# Editing an antibody Fv against an AsnC family protein

The target is an AsnC family protein from Mycobacteriales, possibly a single domain of it. The site spans several strands and their neighboring loops.

Target sequence: MVQEVIGVEYVFVVRARMSDRAASAFPELVAEYSRARGTTSLFGTIVDQSQLRSIMARLDTMAFEIIEVRQLPSVAPGTTGRPRI

Starting Fv: VH: QVQLVQSGAEVKKPGASVKVSCKASGYTFTTYNLHWVRQAPGQGLEWMGYINPSGGDTKYAQNFQDRVTMTRDTSISTAYMELSRLRSDDTAVYYCARNKHPNSSTSPFAYWGQGTTVTVSS VL: DIVMSQSPSSLSASVGDRVTITCKSSQSIYDEFRRIYYLAWYQQKPGKSPKLLIYWDDFLASGVPDRFSGSGSGTDFTLTISSLQPEDFATYYCQQTYSGSTFGQGTKLEIK

A model of the two together, with the target as the first chain:
């Protein structure tokens, strides 16, 4: 085993379609839009509380409606794993 | 633009091996898994396995476990699939395909090579 | 291995028709934590590579027309084309990527 996952995976769900420009403000996250749900899901590994607060602050500043914030279970360490998305 | 360009058509006899190449461009080769999928004439799609180009780790479908080898050369951004002990029912088009998302084994296949026809006949 | 069973195996329809194609997985392909199904749909035309249409059951891939949609619950999944266009005559495959990968056997959509 070469590298352990050192953070905790999160998903942030917002009620909006994020533009590419808006999504670029979250380089640590992968943004995926569902037309059927009317939501954008932002997935990523969060290394500490400061990063979490920074993401929440960016979402608030951009006036996105946050529907859900969830901590996800850890992915087992390895060279291939489940997507953070 | 993401592009996957495969090697040309092959004609083989039963018992031989074939090695198909897939040259990737337009993205960081080592951050996305590459899958191999085949399609026999008039048949559906059959997943063969994948390689993680970063470390070279592979996962093979059960039916191919003892005959397939997937490798890569990161210096030329190229993946390879070798199938040994060929039979006539290995006649198919062989595709390479890349996951949509980086560092993922469960991501869908967003980009596909053009396919390589392999014909196995006596 | 997770078996993906598609129906029908072939279908004849006219331009403008609403078409549904179904796919059933032999076991759950749902990620309860991410709240997504690891299910994708592909379109393939003769002599061409497959094209991703839908992923995670109901996420539309980039560049795919809005007339394509996915839905599902449990182990049952549906691809819908709301108003069939001439370019939609093709073969359609579902795929699971939950554990390795498995494709359905395909549904050939033909012009009537």
């Amino acid at each position: 085993m070469v590298q352990e996952v050192i953070g905790v995976e999160y998903v942030f769900v917002v009620r909006a379609r994020m533009s590419d420009r808006a999504a670029s403000a979250f380089p640590e996250l992968v943004a995926e839009y569902s037309r059927a749900r009317g939501t954008t899901s932002l997935f990523g590994t969060i290394v500490d509380q400061s990063q979490l607060r920074s993401i929440m602050a960016r979402l608030d500043t951009m006036a996105f409606e946050i529907i859900e914030v969830r901590q996800l279970p850890s992915v087992a360490p390895g060279t291939t794993g489940r997507p953070r998305i | 633009q993401v592009q996957l360009v495969q090697s040309g058509a092959e004609v083989k006899k039963p018992g031989a091996s074939v090695k198909v190449s897939c040259k990737a461009s337009g993205y960081t080769f080592t951050t996305y898994n590459l899958h191999w999928v085949r399609q026999a004439p008039g048949q559906g799609l059959e997943w063969m396995g994948y390689i993680n180009p970063s470390g070279g780790d592979t996962k093979y479908a059960q039916n191919f476990q003892d005959r397939v080898t997937m490798t890569r050369d990161t210096s030329i951004s190229t993946a390879y699939m070798e199938l040994s002990r060929l039979r006539s029912d290995d006649t198919a088009v062989y595709y390479c395909a890349r996951n949509k998302h980086p560092n993922s084994s469960t991501s869908p296949f967003a980009y596909w090579g053009q396919g390589t026809t392999v014909t196995v006949s006596s | 291995d997770i078996v993906m069973s598609q129906s029908p195996s072939s279908l004849s329809a006219s331009v403008g028709d609403r078409v549904t194609i179904t796919c059933k997985s032999s076991q759950s392909i749902y990620d309860e934590f991410r709240r997504i199904y690891y299910l994708a749909w592909y379109q393939q035309k003769p002599g061409k590579s497959p094209k991703l249409l839908i992923y995670w059951d109901d996420f539309l891939a980039s560049g795919v027309p809005d007339r394509f949609s996915g839905s599902g619950s449990g182990t049952d999944f549906t691809l819908t084309i709301s108003s069939l266009q001439p370019e939609d005559f093709a073969t359609y495959y579902c795929q699971q990527t939950y554990s390795g990968s498995t494709f359905g056997q395909g549904t050939k959509l033909e012009i009537k």

HC and LC mark residues of the antibody's heavy and light chains, numbered sequentially along each chain. All structures here are computed, so every effect on binding is a prediction rather than a measurement.

## Aspartate in place of HC Asn52

What does aspartate in place of HC Asn52, in CDR-H2, do? Predicted binding stays about the same, and the start remains the parent sequence, the best design so far. Neither version has a reliable placement on the target, so no contacts can be interpreted.

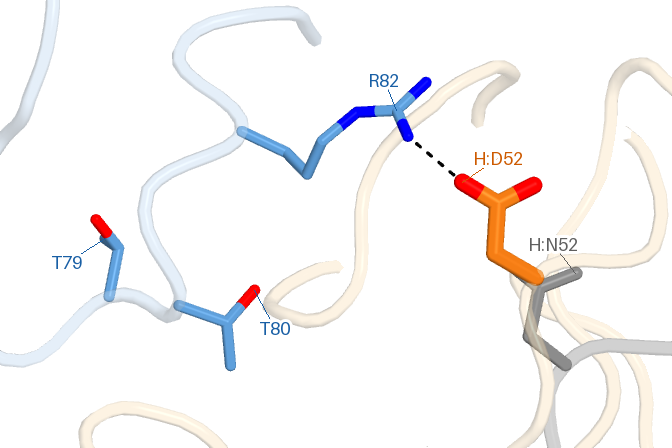
Aspartate (orange) in place of HC Asn52 (gray), with target Thr79, Thr80 and Arg82 (blue). The close-ups each come from a single predicted structure, whose polar contacts are dashed; the text counts only contacts that most of the models share.

## Asparagine in place of LC Tyr98

How does asparagine in place of LC Tyr98, in CDR-L3, fare? It is predicted to be harmless but brings no gain and is dropped. With either the ring or the small amide, the binding mode is uncertain.

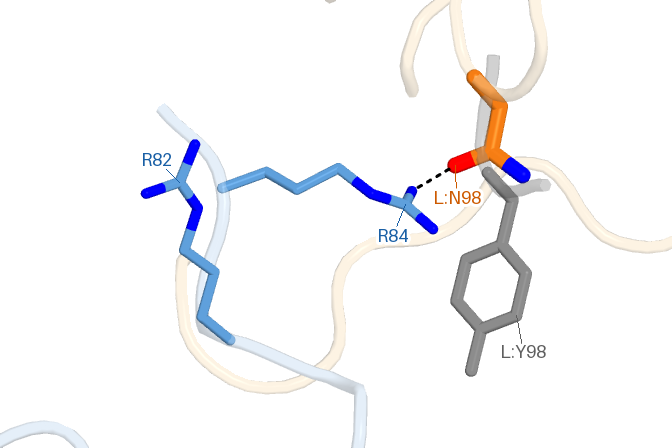
Asparagine in place of LC Tyr98, with target Arg82 and Arg84.

## Valine in place of HC Ser104

What follows from valine in place of HC Ser104, in CDR-H3? The variant is a poorer predicted binder and is set aside. The complex is still poorly defined, so contacts cannot explain the decline.

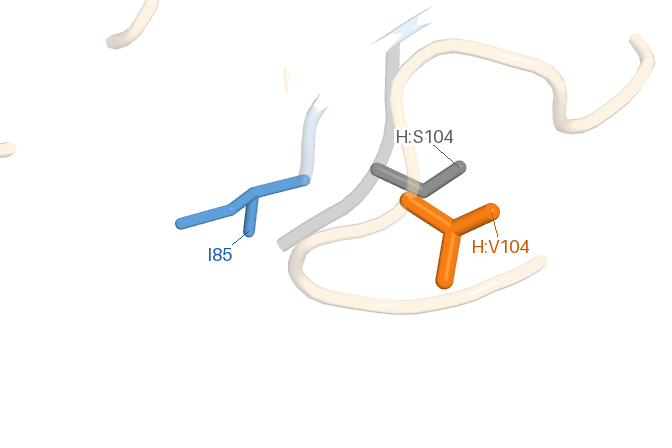
Valine in place of HC Ser104, with target Ile85 and the old binder laid onto the new pose.

## Leucine in place of HC Ser105, tyrosine in place of LC Phe33

What happens with leucine in place of HC Ser105 and tyrosine in place of LC Phe33? The pair is expected to help, and both edits enter the parent sequence.

The Fv now takes a defined position. In CDR-L1, LC Tyr33 rests against target Leu72, Pro73 and Arg82, and its backbone hydrogen-bonds to target Arg70. In CDR-H3, HC Leu105 only grazes target Arg84 and Ile85. An aromatic ring suits a leucine and proline surface, but phenylalanine also has one, and neither edit can be credited alone.

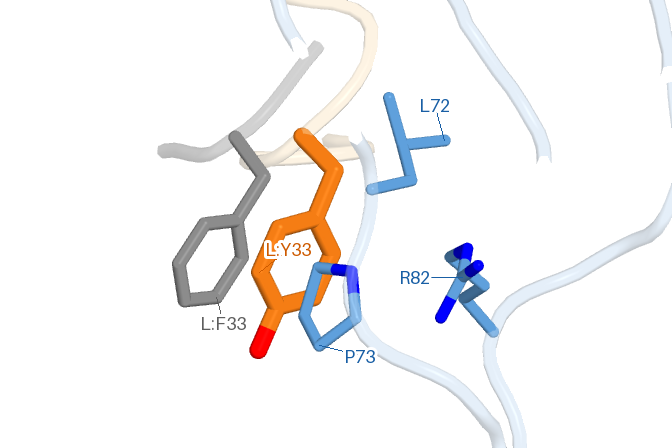
Tyrosine in place of LC Phe33, with target Leu72, Pro73 and Arg82.

## Tyrosine in place of LC Phe59

Does tyrosine in place of LC Phe59, in CDR-L2, matter? The variant is predicted to bind better and becomes the parent sequence.

Both rings lie against target Glu32, Tyr33 and Ser34, but tyrosine gives up contact with target Arg37. Elsewhere, LC Ile36 gains packing against target Phe43, while LC Arg35 loses its backbone hydrogen bond to target Arg37 and LC Asp58 leaves target Ala36. The added hydroxyl has no evident partner, so the benefit may come indirectly from the new hydrophobic contact.

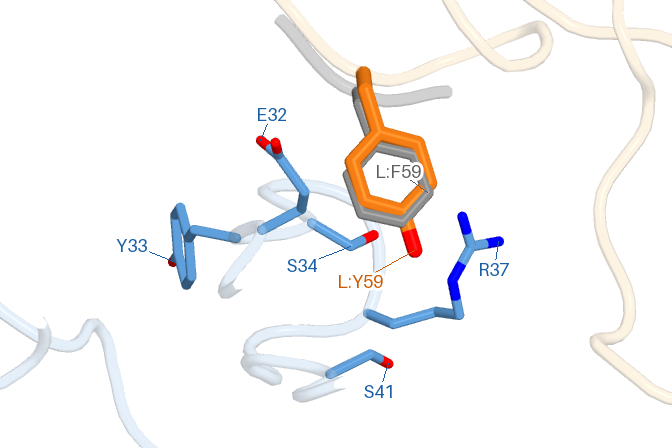
Tyrosine in place of LC Phe59, with target Glu32, Tyr33, Ser34, Arg37 and Ser41.

## Asparagine in place of LC Ile36, valine in place of LC Tyr98

How do asparagine in place of LC Ile36 and valine in place of LC Tyr98 fare together? They are predicted to be very harmful and are discarded.

In the parent sequence, LC Ile36 of CDR-L1 meets target Phe43, and LC Tyr98 meets target Pro83. The variant no longer docks convincingly. A polar amide is plausibly a poor partner for phenylalanine, though losing the tyrosine ring may also contribute.

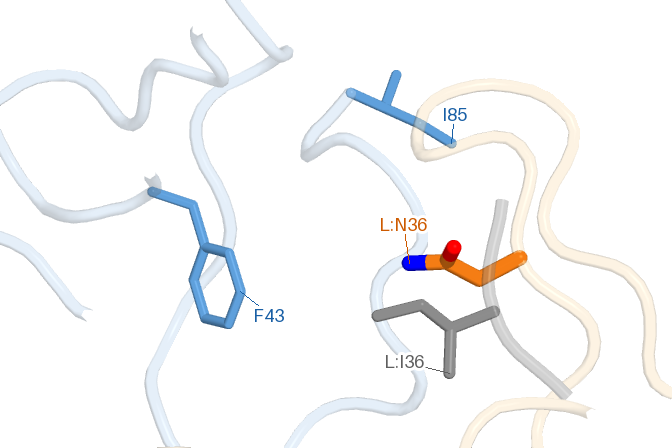
Asparagine in place of LC Ile36, with target Phe43 and Ile85.

## Tyrosine in place of HC His101, glutamate in place of LC Asp58

What comes of tyrosine in place of HC His101 with glutamate in place of LC Asp58? The result is a much poorer predicted binder, so the parent sequence stands.

HC His101, in CDR-H3, sits against target Val30 and Glu32 and hydrogen-bonds to the latter. LC Asp58, in CDR-L2, forms a salt bridge with target Arg37. After the edits, no dependable binding mode remains. Both replacements are larger and may disturb these polar pairings, although glutamate keeps the charge.

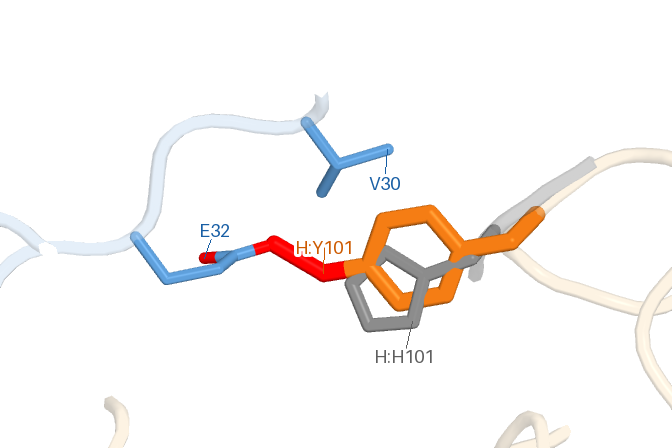
Tyrosine in place of HC His101, with target Val30 and Glu32.

## Tryptophan in place of HC Ser104

What does tryptophan in place of HC Ser104 do? It gives a far better predicted binder and is carried forward.

Serine touches target Ile85, whereas tryptophan lies against target Val30, Phe43 and Thr79. The Fv shifts: HC Thr106 loses its contact with target Pro83 and its hydrogen bond to the target Arg84 backbone, and LC Tyr33 leaves target Arg82. Covering a largely hydrophobic patch with the broad indole probably outweighs these losses. Valine's earlier result, though in another background, suggests that hydrophobicity alone is insufficient.

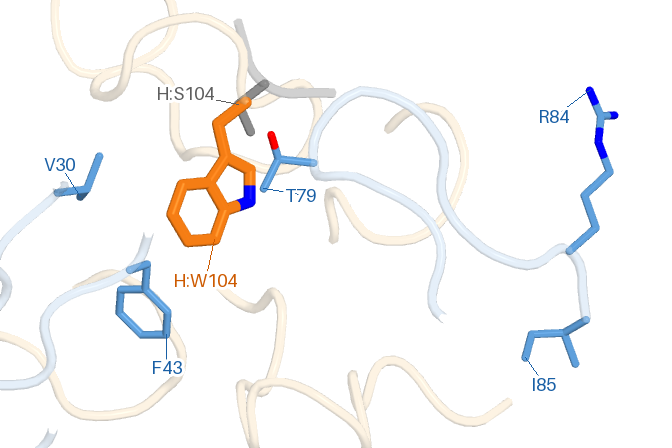
Tryptophan in place of HC Ser104, with target Val30, Phe43, Thr79, Arg84 and Ile85.

## Histidine in place of LC Tyr33, leucine in place of LC Asp58

What is the effect of histidine in place of LC Tyr33 plus leucine in place of LC Asp58? The combination is expected to hurt badly and is not kept.

LC His33 retains the backbone hydrogen bond to target Arg70 and contact with target Leu72 and Pro73, but misses target Ala76 and Pro77, which tyrosine now covers. LC Leu58 cannot form the salt bridge and merely brushes target Ser34 and Arg37. LC Trp56 also parts from target Phe43. Reduced packing and the lost charge pair could both matter.

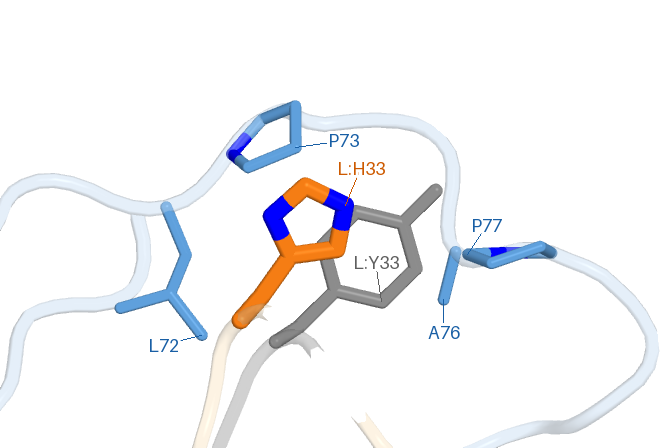
Histidine in place of LC Tyr33, with target Leu72, Pro73, Ala76 and Pro77.

## Serine in place of HC Asn103

How does serine in place of HC Asn103, in CDR-H3, fare? The variant is predicted to bind worse, so asparagine stays.

The backbone of HC Asn103 hydrogen-bonds to target Thr79, while serine makes only glancing contact with target Thr79 and Thr80. Because the lost bond comes from the backbone, asparagine may act by supporting the loop's shape.

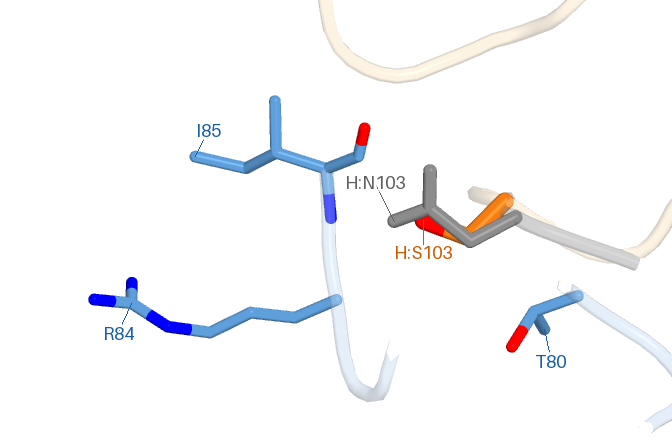
Serine in place of HC Asn103, with target Thr80, Arg84 and Ile85.

## Isoleucine in place of HC His101 and HC Trp104

What happens with isoleucine in place of both HC His101 and HC Trp104? This design is predicted to bind far worse, and neither edit is retained.

HC Ile101 still meets target Val30 and Glu32 but lacks histidine's hydrogen bond. HC Ile104 leaves the patch of target Val30, Phe43 and Thr79 and only skims target Arg84. A branched aliphatic side chain seems a poor substitute for the indole, though the edits' shares cannot be separated.

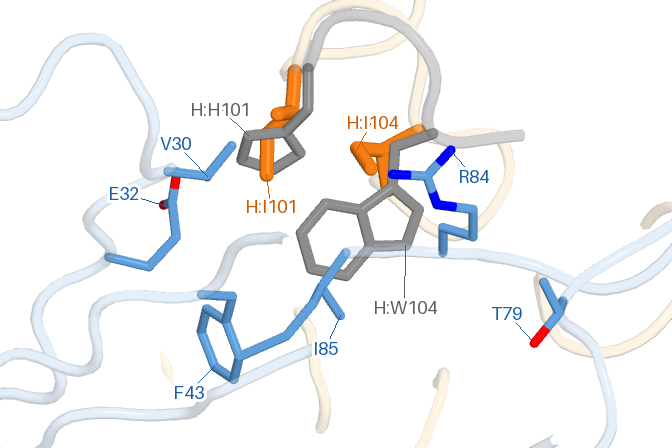
Isoleucine in place of HC His101 and HC Trp104, with target Val30, Glu32, Phe43, Thr79, Arg84 and Ile85.

## Histidine in place of LC Tyr59

Does histidine in place of LC Tyr59 matter? It is predicted to be roughly neutral, and the parent sequence is unchanged.

Histidine preserves the packing against target Glu32, Tyr33 and Ser34 and adds a hydrogen bond to the target Tyr33 backbone. LC Arg34 also gains contact with target Thr79. The smaller ring apparently suffices, but the additions bring no clear gain.

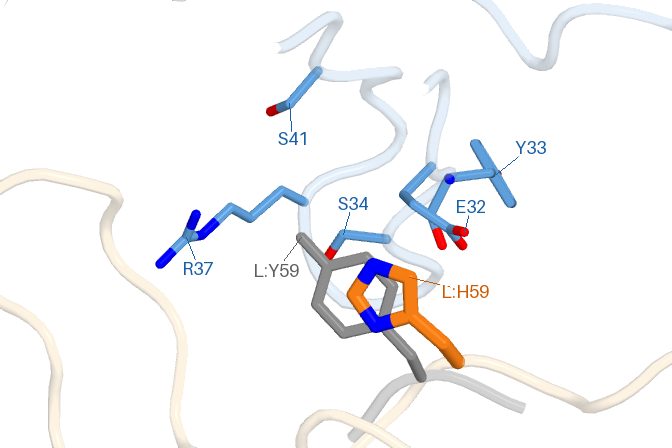
Histidine in place of LC Tyr59, with target Glu32, Tyr33, Ser34, Arg37 and Ser41.

## Glutamine in place of LC Tyr33, leucine in place of LC Tyr59

What follows from glutamine in place of LC Tyr33 and leucine in place of LC Tyr59? Together they are predicted to be strongly harmful, and both tyrosines stay.

LC Gln33 keeps the backbone bond to target Arg70 and contact with target Pro73, but loses target Leu72, Ala76 and Pro77. LC Leu59 holds target Glu32 and Ser34 but loses target Tyr33, and LC Trp56 separates from target Phe43. Flat rings probably cover these surfaces better, though either edit could dominate.

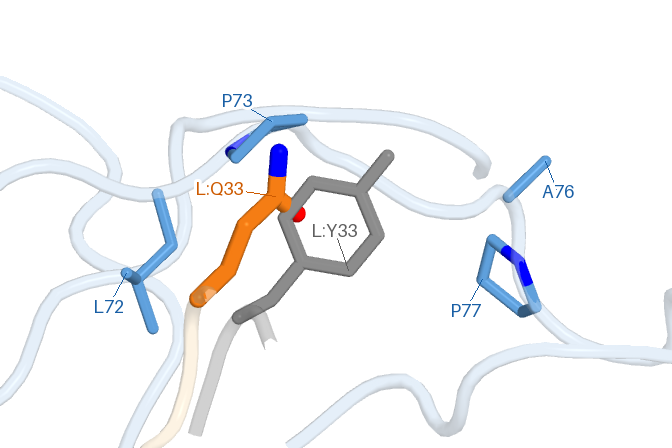
Glutamine in place of LC Tyr33, with target Leu72, Pro73, Ala76 and Pro77.

## Serine in place of LC Asp31

What does serine in place of LC Asp31, in CDR-L1, do? It yields a much poorer predicted binder and is dropped.

Neither residue touches the target consistently, so direct contacts do not explain this. The Fv shifts, hinting that aspartate may help organize its loop.

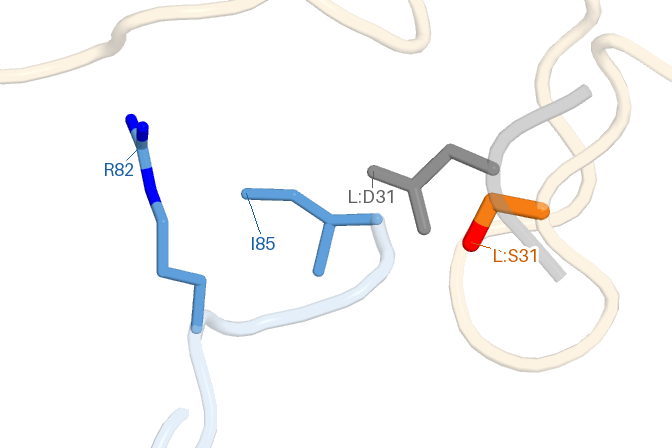
Serine in place of LC Asp31, with target Arg82 and Ile85.

## Asparagine in place of HC His101

How does asparagine in place of HC His101 fare? Expected binding is about the same, so histidine remains.

Asparagine keeps the contact with target Val30 and the hydrogen bond to target Glu32, but no longer packs against that glutamate. LC Arg34 gains contact with target Thr79. A compact hydrogen-bond donor may be enough here, consistent with the setbacks in the pairs containing bulky tyrosine or nonpolar isoleucine.

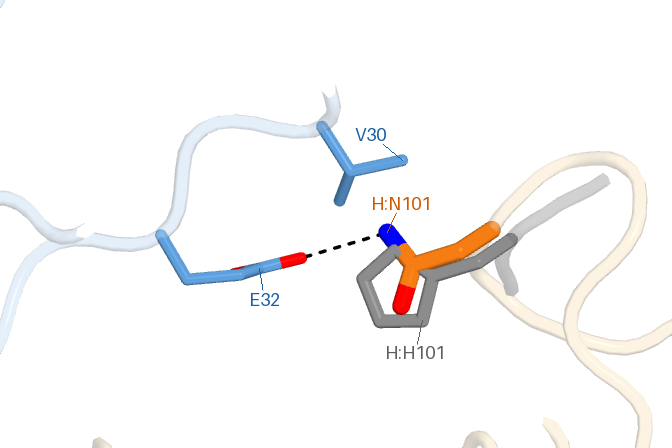
Asparagine in place of HC His101, with target Val30 and Glu32.

## The resulting design and the target's preferences

The best design overall, a far better predicted binder than the start, carries HC Trp104, HC Leu105, LC Tyr33 and LC Tyr59, and its interface is modeled with confidence.

Final Fv: VH: QVQLVQSGAEVKKPGASVKVSCKASGYTFTTYNLHWVRQAPGQGLEWMGYINPSGGDTKYAQNFQDRVTMTRDTSISTAYMELSRLRSDDTAVYYCARNKHPNWLTSPFAYWGQGTTVTVSS VL: DIVMSQSPSSLSASVGDRVTITCKSSQSIYDEYRRIYYLAWYQQKPGKSPKLLIYWDDYLASGVPDRFSGSGSGTDFTLTISSLQPEDFATYYCQQTYSGSTFGQGTKLEIK

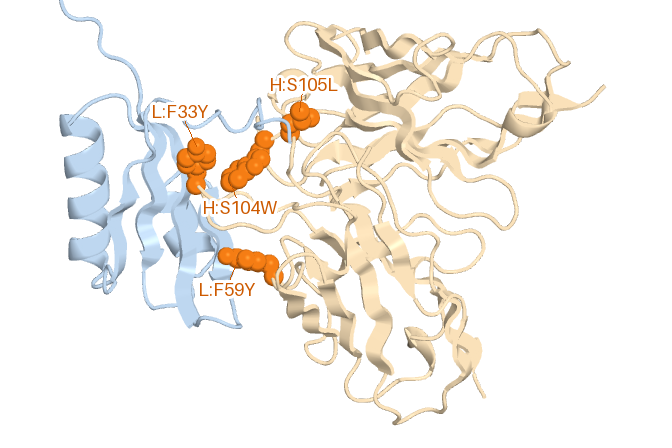
The whole final complex, with the target pale blue, the binder pale orange and side chains that differ from the start as orange spheres.

The predictions favor a large aromatic at HC 104 over target Val30, Phe43 and Thr79, with hydrophobic LC Ile36 and LC Trp56 also meeting that phenylalanine. They favor tyrosine at LC 33 along the target loop from Leu72 to Pro77, and a polar ring, tyrosine or histidine, at LC 59. HC Asn103 and HC Leu105 hold target Thr79 through their backbones.

Charged target residues appear to want complementary partners. Target Glu32 takes a compact donor, histidine or asparagine, at HC 101, along with a salt bridge from HC Lys100 and a hydrogen bond from LC Tyr55. LC Asp58 pairs with target Arg37, while LC Arg34 and LC Arg35, both untested by edits, pair with target Glu9 and Glu68 respectively.

The predictions disfavor serine at LC 31 or HC 103, and small or branched side chains at HC 104. Paired edits also suggest, less certainly, avoiding a smaller residue at LC 33, a polar one at LC 36, a bulky or nonpolar one at HC 101, and loss of the LC 58 aspartate or the LC 59 ring.